Q: The target is a DUF507 domain-containing protein from an Acidobacteriota bacterium: MRPVVNGTGKRIEFLARAIVNRLEDRGLVEFRDAEAGIIVVAKALGENFAAVEAIEQEARQRLSDRATDHQIEEEMRRIASEKNFIL

The starting minibinder has 86 residues: SEEFAELAREMARNADDPAKMREIFKRALNLALREIESDPELDLDRLADDFVNIFALFLLMLQEEYGEEAIGARVPERFKRRLLAQ

Backbone model:
């Protein structure tokens, strides 16, 4: 499993901040508390990333060490379907 | 990118269907995360630009479903028509 490390976590936070700031700067959305909004967006992105990584790890555990990337992706789709998770 | 633009158009076409809106939003989130994972030099400001309309449409859906007080955010009326007309 590839954990959310400082580099990836910081990029997710940067993206969340960039989205919220743009929504406010362009007047498309008015936030009561933009900093709270940034935290929520970053958390949603991070949780999705972690969920996809968990599905990939489960697929690799089900398959042989010789499985191709295509076979892993197909197994991930089966696992996601079993969990009603949108990939 | 064109893939994110298509997702935003799909959201606008399905604005009356909250379950479909959530599905499309989730697909957009996962697409962005795959790009972040696969390209350490990805321009995140450009990715944010691609996401702006997607997030605005999703927040509009939440506002209509739960109200602005509950979500702590509001899409001004003057922009609703533009977002939905994509």
């Amino acid at each position: 499993m590839r954990p959310v490390v400082n580099g990836t976590g910081k990029r997710i936070e940067f993206l969340a901040r960039a989205i919220v700031n743009r929504l406010e700067d362009r007047g498309l959305v008015e936030f009561r508390d933009a900093e709270a909004g940034i935290i929520v967006v970053a958390k949603a992105l991070g949780e999705n990333f972690a969920a996809v990584e968990a599905i990939e790890q489960e697929a690799r555990q089900r398959l042989s060490d010789r499985a191709t990337d295509h076979q892993i992706e197909e197994e991930m789709r089966r696992i996601a379907s079993e969990k009603n998770f949108i990939l | 990118s064109e893939e994110f633009a298509e997702l935003a158009r799909e959201m606008a076409r399905n604005a009356d269907d909250p379950a479909k809106m959530r599905e499309i939003f989730k697909r957009a989130l996962n697409l962005a995360l795959r790009e972040i994972e696969s390209d350490p030099e990805l321009d995140l400001d450009r990715l944010a630009d691609d996401f702006v309309n997607i997030f605005a449409l999703f927040l509009l859906m939440l506002q209509e479903e739960y109200g602005e007080e509950a979500i702590g955010a509001r899409v001004p009326e003057r922009f609703k028509r533009r977002l939905l007309a994509q």

Where do they meet?

A: Binder helix 3 lies against target Leu15, Ile19 and Arg22, helix 2 meets target Asn48, Phe49 and Ile86, and a loop pairs with the target backbone at Glu30 and Arg32. All structures and outcomes here are computed, not measured.

Q: Does replacing binder Glu41 with Asp tighten the hold?

A: Seemingly not; the predicted grip stays similar. This loop glutamate only grazes target Arg11, and the shorter aspartate makes no lasting contact.

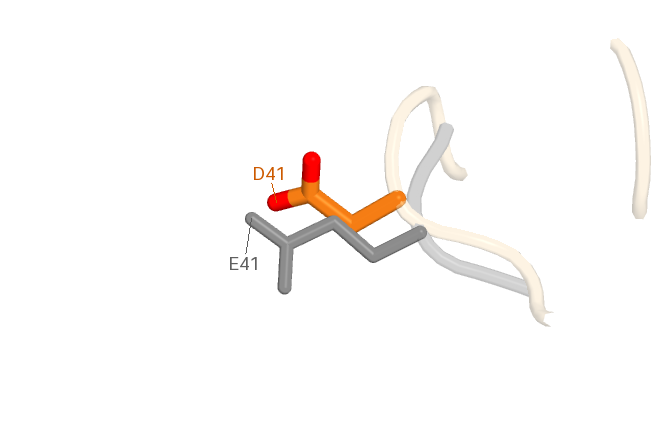
Glu41 to Asp, with the old side chain gray and the new orange; target residues, blue elsewhere, are too distant to appear. Only one of the repeated predictions is pictured each time, with dashes for its possible hydrogen bonds; the discussion ignores those that don't recur across predictions.

Q: Had Ala56 become Trp, would the binder hold more firmly?

A: No, less firmly, by prediction. On helix 3, alanine skims target Leu23, Leu28 and Val29. Tryptophan presses against both leucines and hydrogen-bonds to the Leu28 backbone, but binder Ala48 and Val52 lose target Ile19 and Arg26, respectively. Its bulk may unseat the helix.

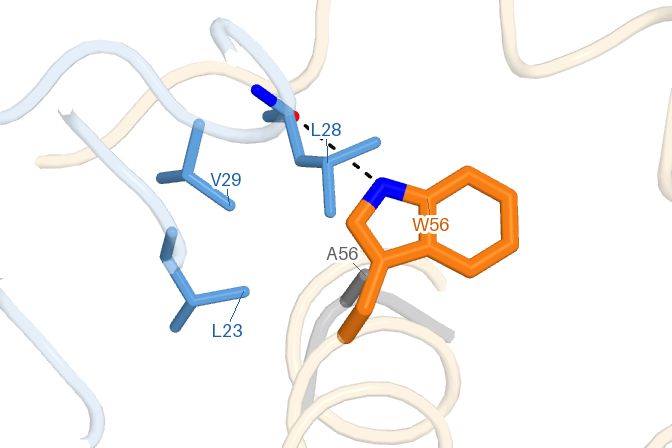
Ala56 to Trp, beside target Leu23, Leu28 and Val29.

Q: Would one anticipate weaker binding from Leu33 to Arg?

A: No, better binding is expected, and this mutant becomes the current lead. On helix 2, leucine touches target Phe49. Arginine keeps that contact, reaches target Val52 and hydrogen-bonds to target Asn48, although binder Lys26 loses its own bond there. A long chain with a charged tip probably suits this partly polar surface.

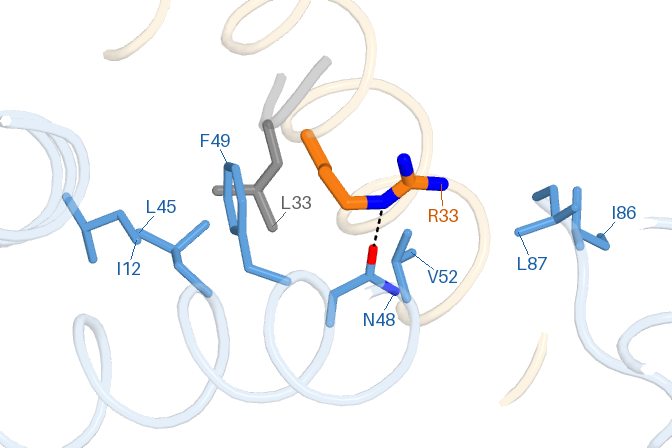
Leu33 to Arg, with target residues including Asn48, Phe49 and Val52.

Q: I only have budget for improvements. Does Val52 to Leu qualify?

A: It doesn't; predicted binding is flat. Leucine keeps valine's contacts from helix 3 to target Arg22 and Arg26, adding Ile19 and Leu23. Contacts lost elsewhere may offset the extra packing.

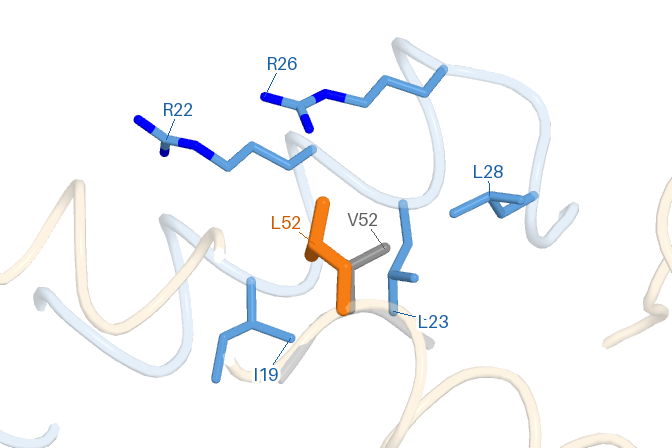
Val52 to Leu, near target Ile19, Arg22, Leu23 and Arg26.

Q: Does a mutant combining Lys26 to Gln and Phe51 to Leu hold on more tightly?

A: Yes, according to the predictions, and both replacements join the current lead. Either residue at 26 merely brushes target Asn48. On helix 3, Leu51 retains phenylalanine's contact with target Ile19 and adds Leu15, while binder Phe25 and Phe55 gain target Ala44 and Leu45, respectively. The hydrophobic faces may fit together better, but neither replacement can be credited alone.

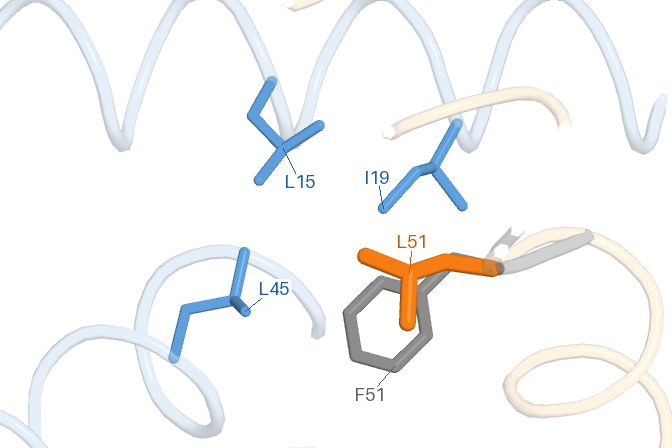
Phe51 to Leu, with target Leu15, Ile19 and Leu45.

Q: With Phe79 changed to Ala, would the hold be firmer?

A: No, the modelled hold is about as firm. Alanine on helix 4 loses target Gly27 but still touches Leu28, suggesting the ring is dispensable.

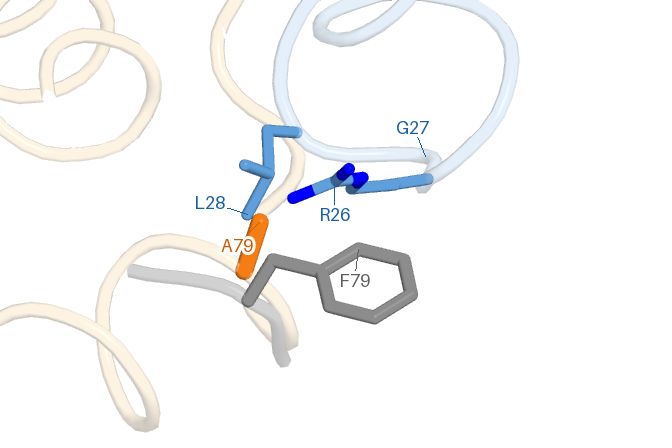
Phe79 to Ala, beside target Arg26, Gly27 and Leu28.

Q: Should Arg33 to Lys plus Ile36 to Ala bind less well than the current lead?

A: No, comparable binding is expected. Lysine keeps target Phe49 and Val52, trading hydrogen bonds to Asn48 and Ile86 for a salt bridge with Glu53. Further along helix 2, alanine loses isoleucine's contact with target Phe49 and its backbone bond to Arg11. Gains and losses may cancel.

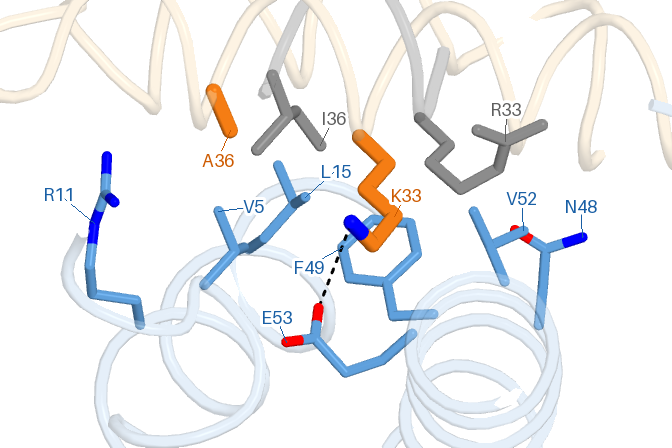
Arg33 to Lys and Ile36 to Ala, near target Arg11, Asn48, Phe49, Val52 and Glu53.

Q: Does Leu44 to Trp earn a place in my budget?

A: It doesn't; computed binding is level. Early in helix 3, leucine rests against target Arg11 and Phe14. The larger tryptophan adds target Leu15, but neighbouring contacts disappear, including binder Asp39's backbone bond to target Arg11.

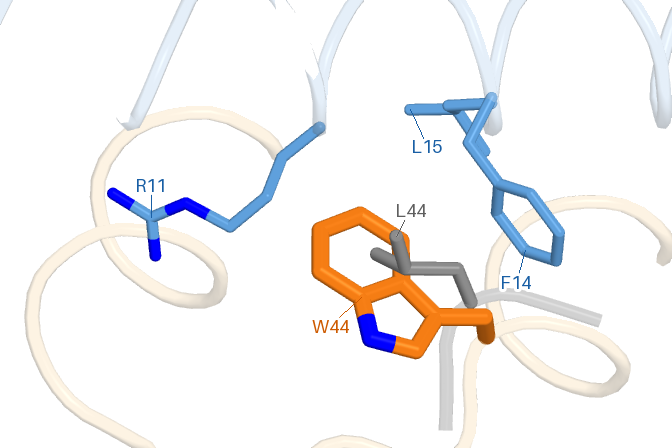
Leu44 to Trp, with target Arg11, Phe14 and Leu15.

Q: Does Arg74 to Leu tighten the grip?

A: Seemingly not; the predicted grip is similar. The loop loses its salt bridge to target Glu30 but keeps the backbone hydrogen bond, which needs no charged side chain.

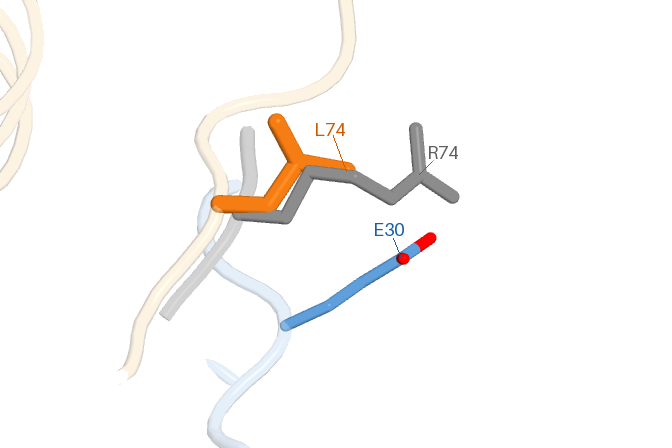
Arg74 to Leu, beside target Glu30.

Q: Had Leu47 become Ala, would the binder hold more firmly?

A: No, about as firmly, by prediction. Shortening this helix 3 side chain nearly removes its contact with target Leu15, so that contact apparently contributes little.

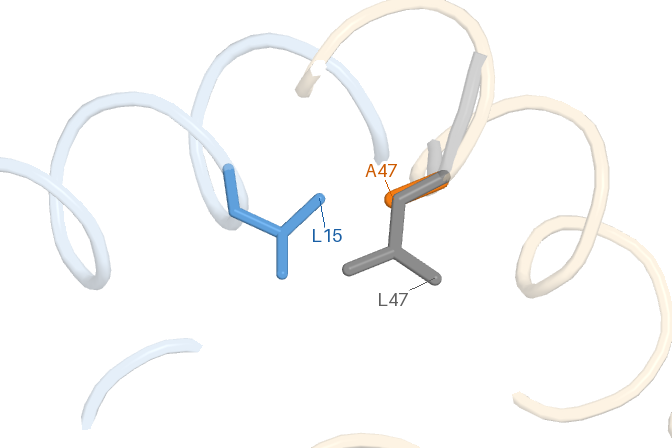
Leu47 to Ala, beside target Leu15.

Q: Would one expect Asn30 to Ser to weaken binding?

A: No, stronger binding is predicted, and serine enters the current lead. Asparagine on helix 2 hydrogen-bonds to target Asn48. Serine keeps that bond, and also nestles against target Ile86 and bonds to its backbone. A smaller polar side chain may fit better between the target's helix and tail.

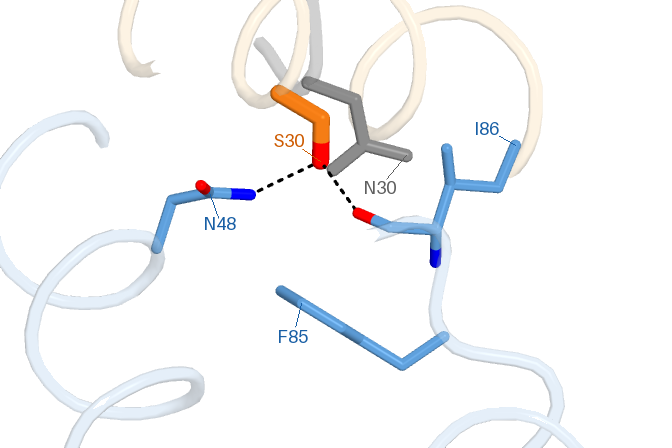
Asn30 to Ser, with target Asn48, Phe85 and Ile86.

Q: Does Ala56 to Ile qualify as an improvement?

A: It doesn't; predicted binding is flat. Alanine now contacts target Leu28, and isoleucine adds Leu23. This hydrophobic patch seems to accommodate moderate bulk without rewarding it.

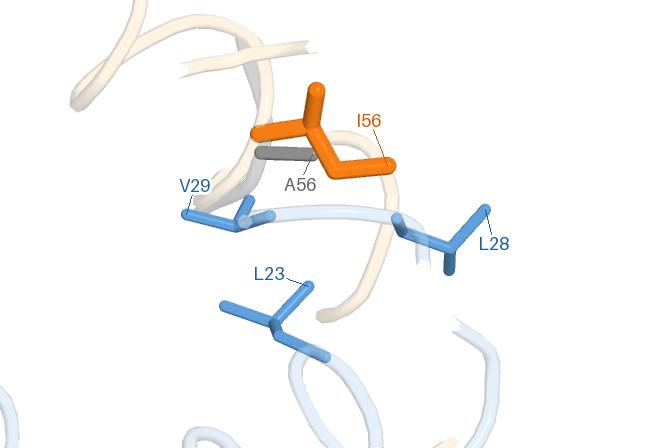
Ala56 to Ile, beside target Leu23, Leu28 and Val29.

Q: Does the Leu83 to Phe mutant hold on more tightly?

A: Seemingly not; its modelled grip stays similar. Leucine touches target Leu28, whereas phenylalanine finds no stable partner, suggesting this end of helix 4 is peripheral.

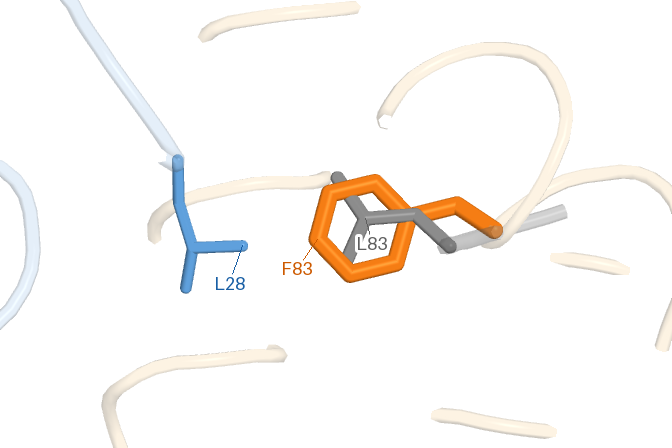
Leu83 to Phe, near target Leu28.

Q: Would changing Leu44 to Tyr give a firmer hold?

A: No, the predicted hold is much the same. Tyrosine keeps leucine's contacts, reaches target Leu15 and hydrogen-bonds to Arg11. However, binder Asp39 loses target Arg11 and binder Asp45 loses target Phe14. As with tryptophan, the ring appears to exchange contacts without net benefit.

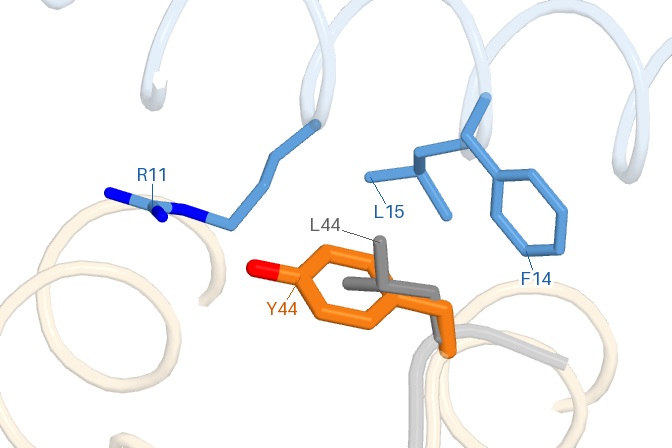
Leu44 to Tyr, with target Arg11, Phe14 and Leu15.

Q: Should Asp39 to Ala bind less well than the current lead?

A: No, comparable binding is expected. This loop position bonds to target Arg11 through its backbone, and alanine does so too.

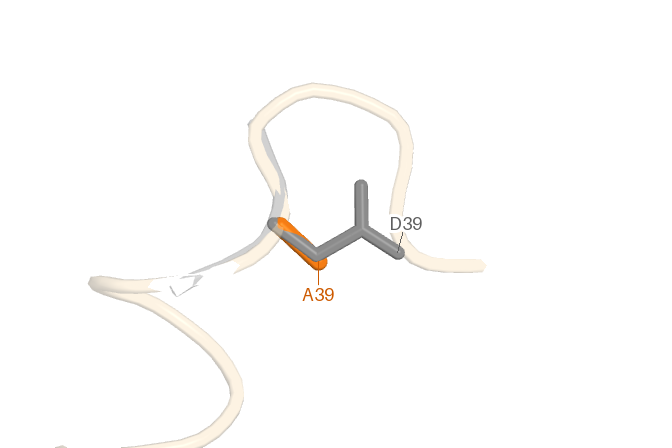
Asp39 to Ala, with no target residue close enough to show.

Q: Is Leu47 to Glu together with Phe58 to Leu worth my budget?

A: No; computed binding is flat. Glutamate preserves leucine's contact with target Leu15, presumably through its carbon stem. At 58, also on helix 3, neither residue steadily engages the target.

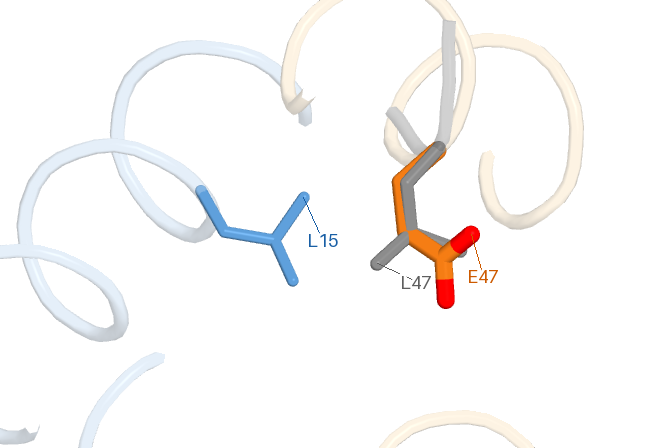
Leu47 to Glu, beside target Leu15.

Q: Does Phe58 to Tyr tighten the hold?

A: Seemingly not; the predicted hold stays similar. Neither ring makes lasting contact, so the added hydroxyl has no target partner.

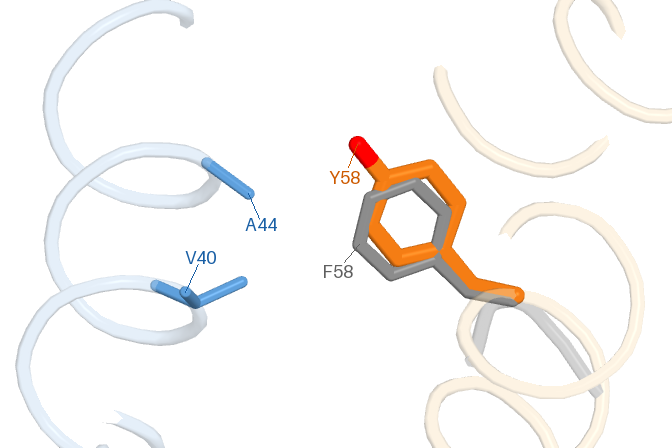
Phe58 to Tyr, near target Val40 and Ala44.

Q: Had Asp49 become Tyr, would the binder hold more firmly?

A: No, about as firmly, by prediction. Tyrosine on helix 3 still leans against target Arg22 but gives up aspartate's salt bridges to Arg22 and Arg26. The contacts don't explain why that loss is tolerated.

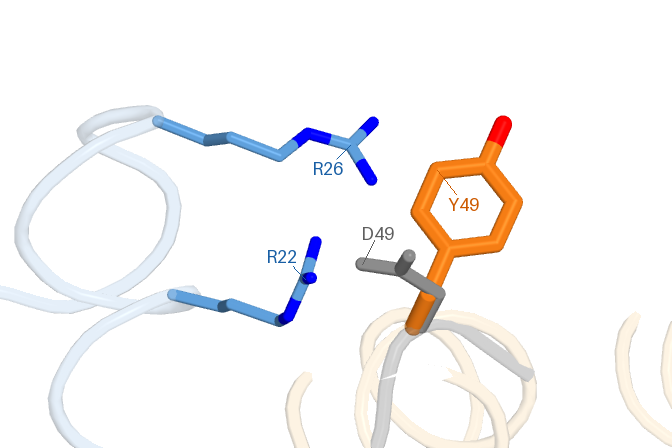
Asp49 to Tyr, with target Arg22 and Arg26.

Q: Which design comes out best overall?

A: The one carrying Lys26 to Gln, Asn30 to Ser, Leu33 to Arg and Phe51 to Leu, predicted to bind far better than the start: SEEFAELAREMARNADDPAKMREIFQRALSLARREIESDPELDLDRLADDLVNIFALFLLMLQEEYGEEAIGARVPERFKRRLLAQ

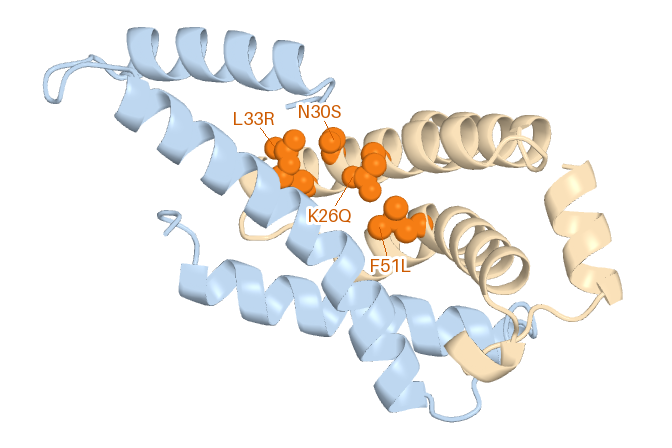
The final complex, with the target pale blue, the binder pale orange and the changed side chains as orange spheres.

Q: What does this target want from a binder?

A: On helix 2, the predictions favor a small polar residue at 30, bridging target Asn48 and Ile86, and a long, positively charged one at 33, across target Phe49 and Val52. On helix 3, they favor leucine at 51 against target Leu15 and Ile19, though it is only assessed alongside binder Gln26.

Binder Ala48, Phe55 and Leu59 supply further hydrophobic contact, and the loop backbone pairs with target Glu30 and Arg32, but the need for these contacts is untested. The salt bridges from binder 49 or 74 appear dispensable when either position is changed alone. Larger side chains at binder 44, 52 and 56 bring no predicted gain, and tryptophan at 56 is the replacement to avoid.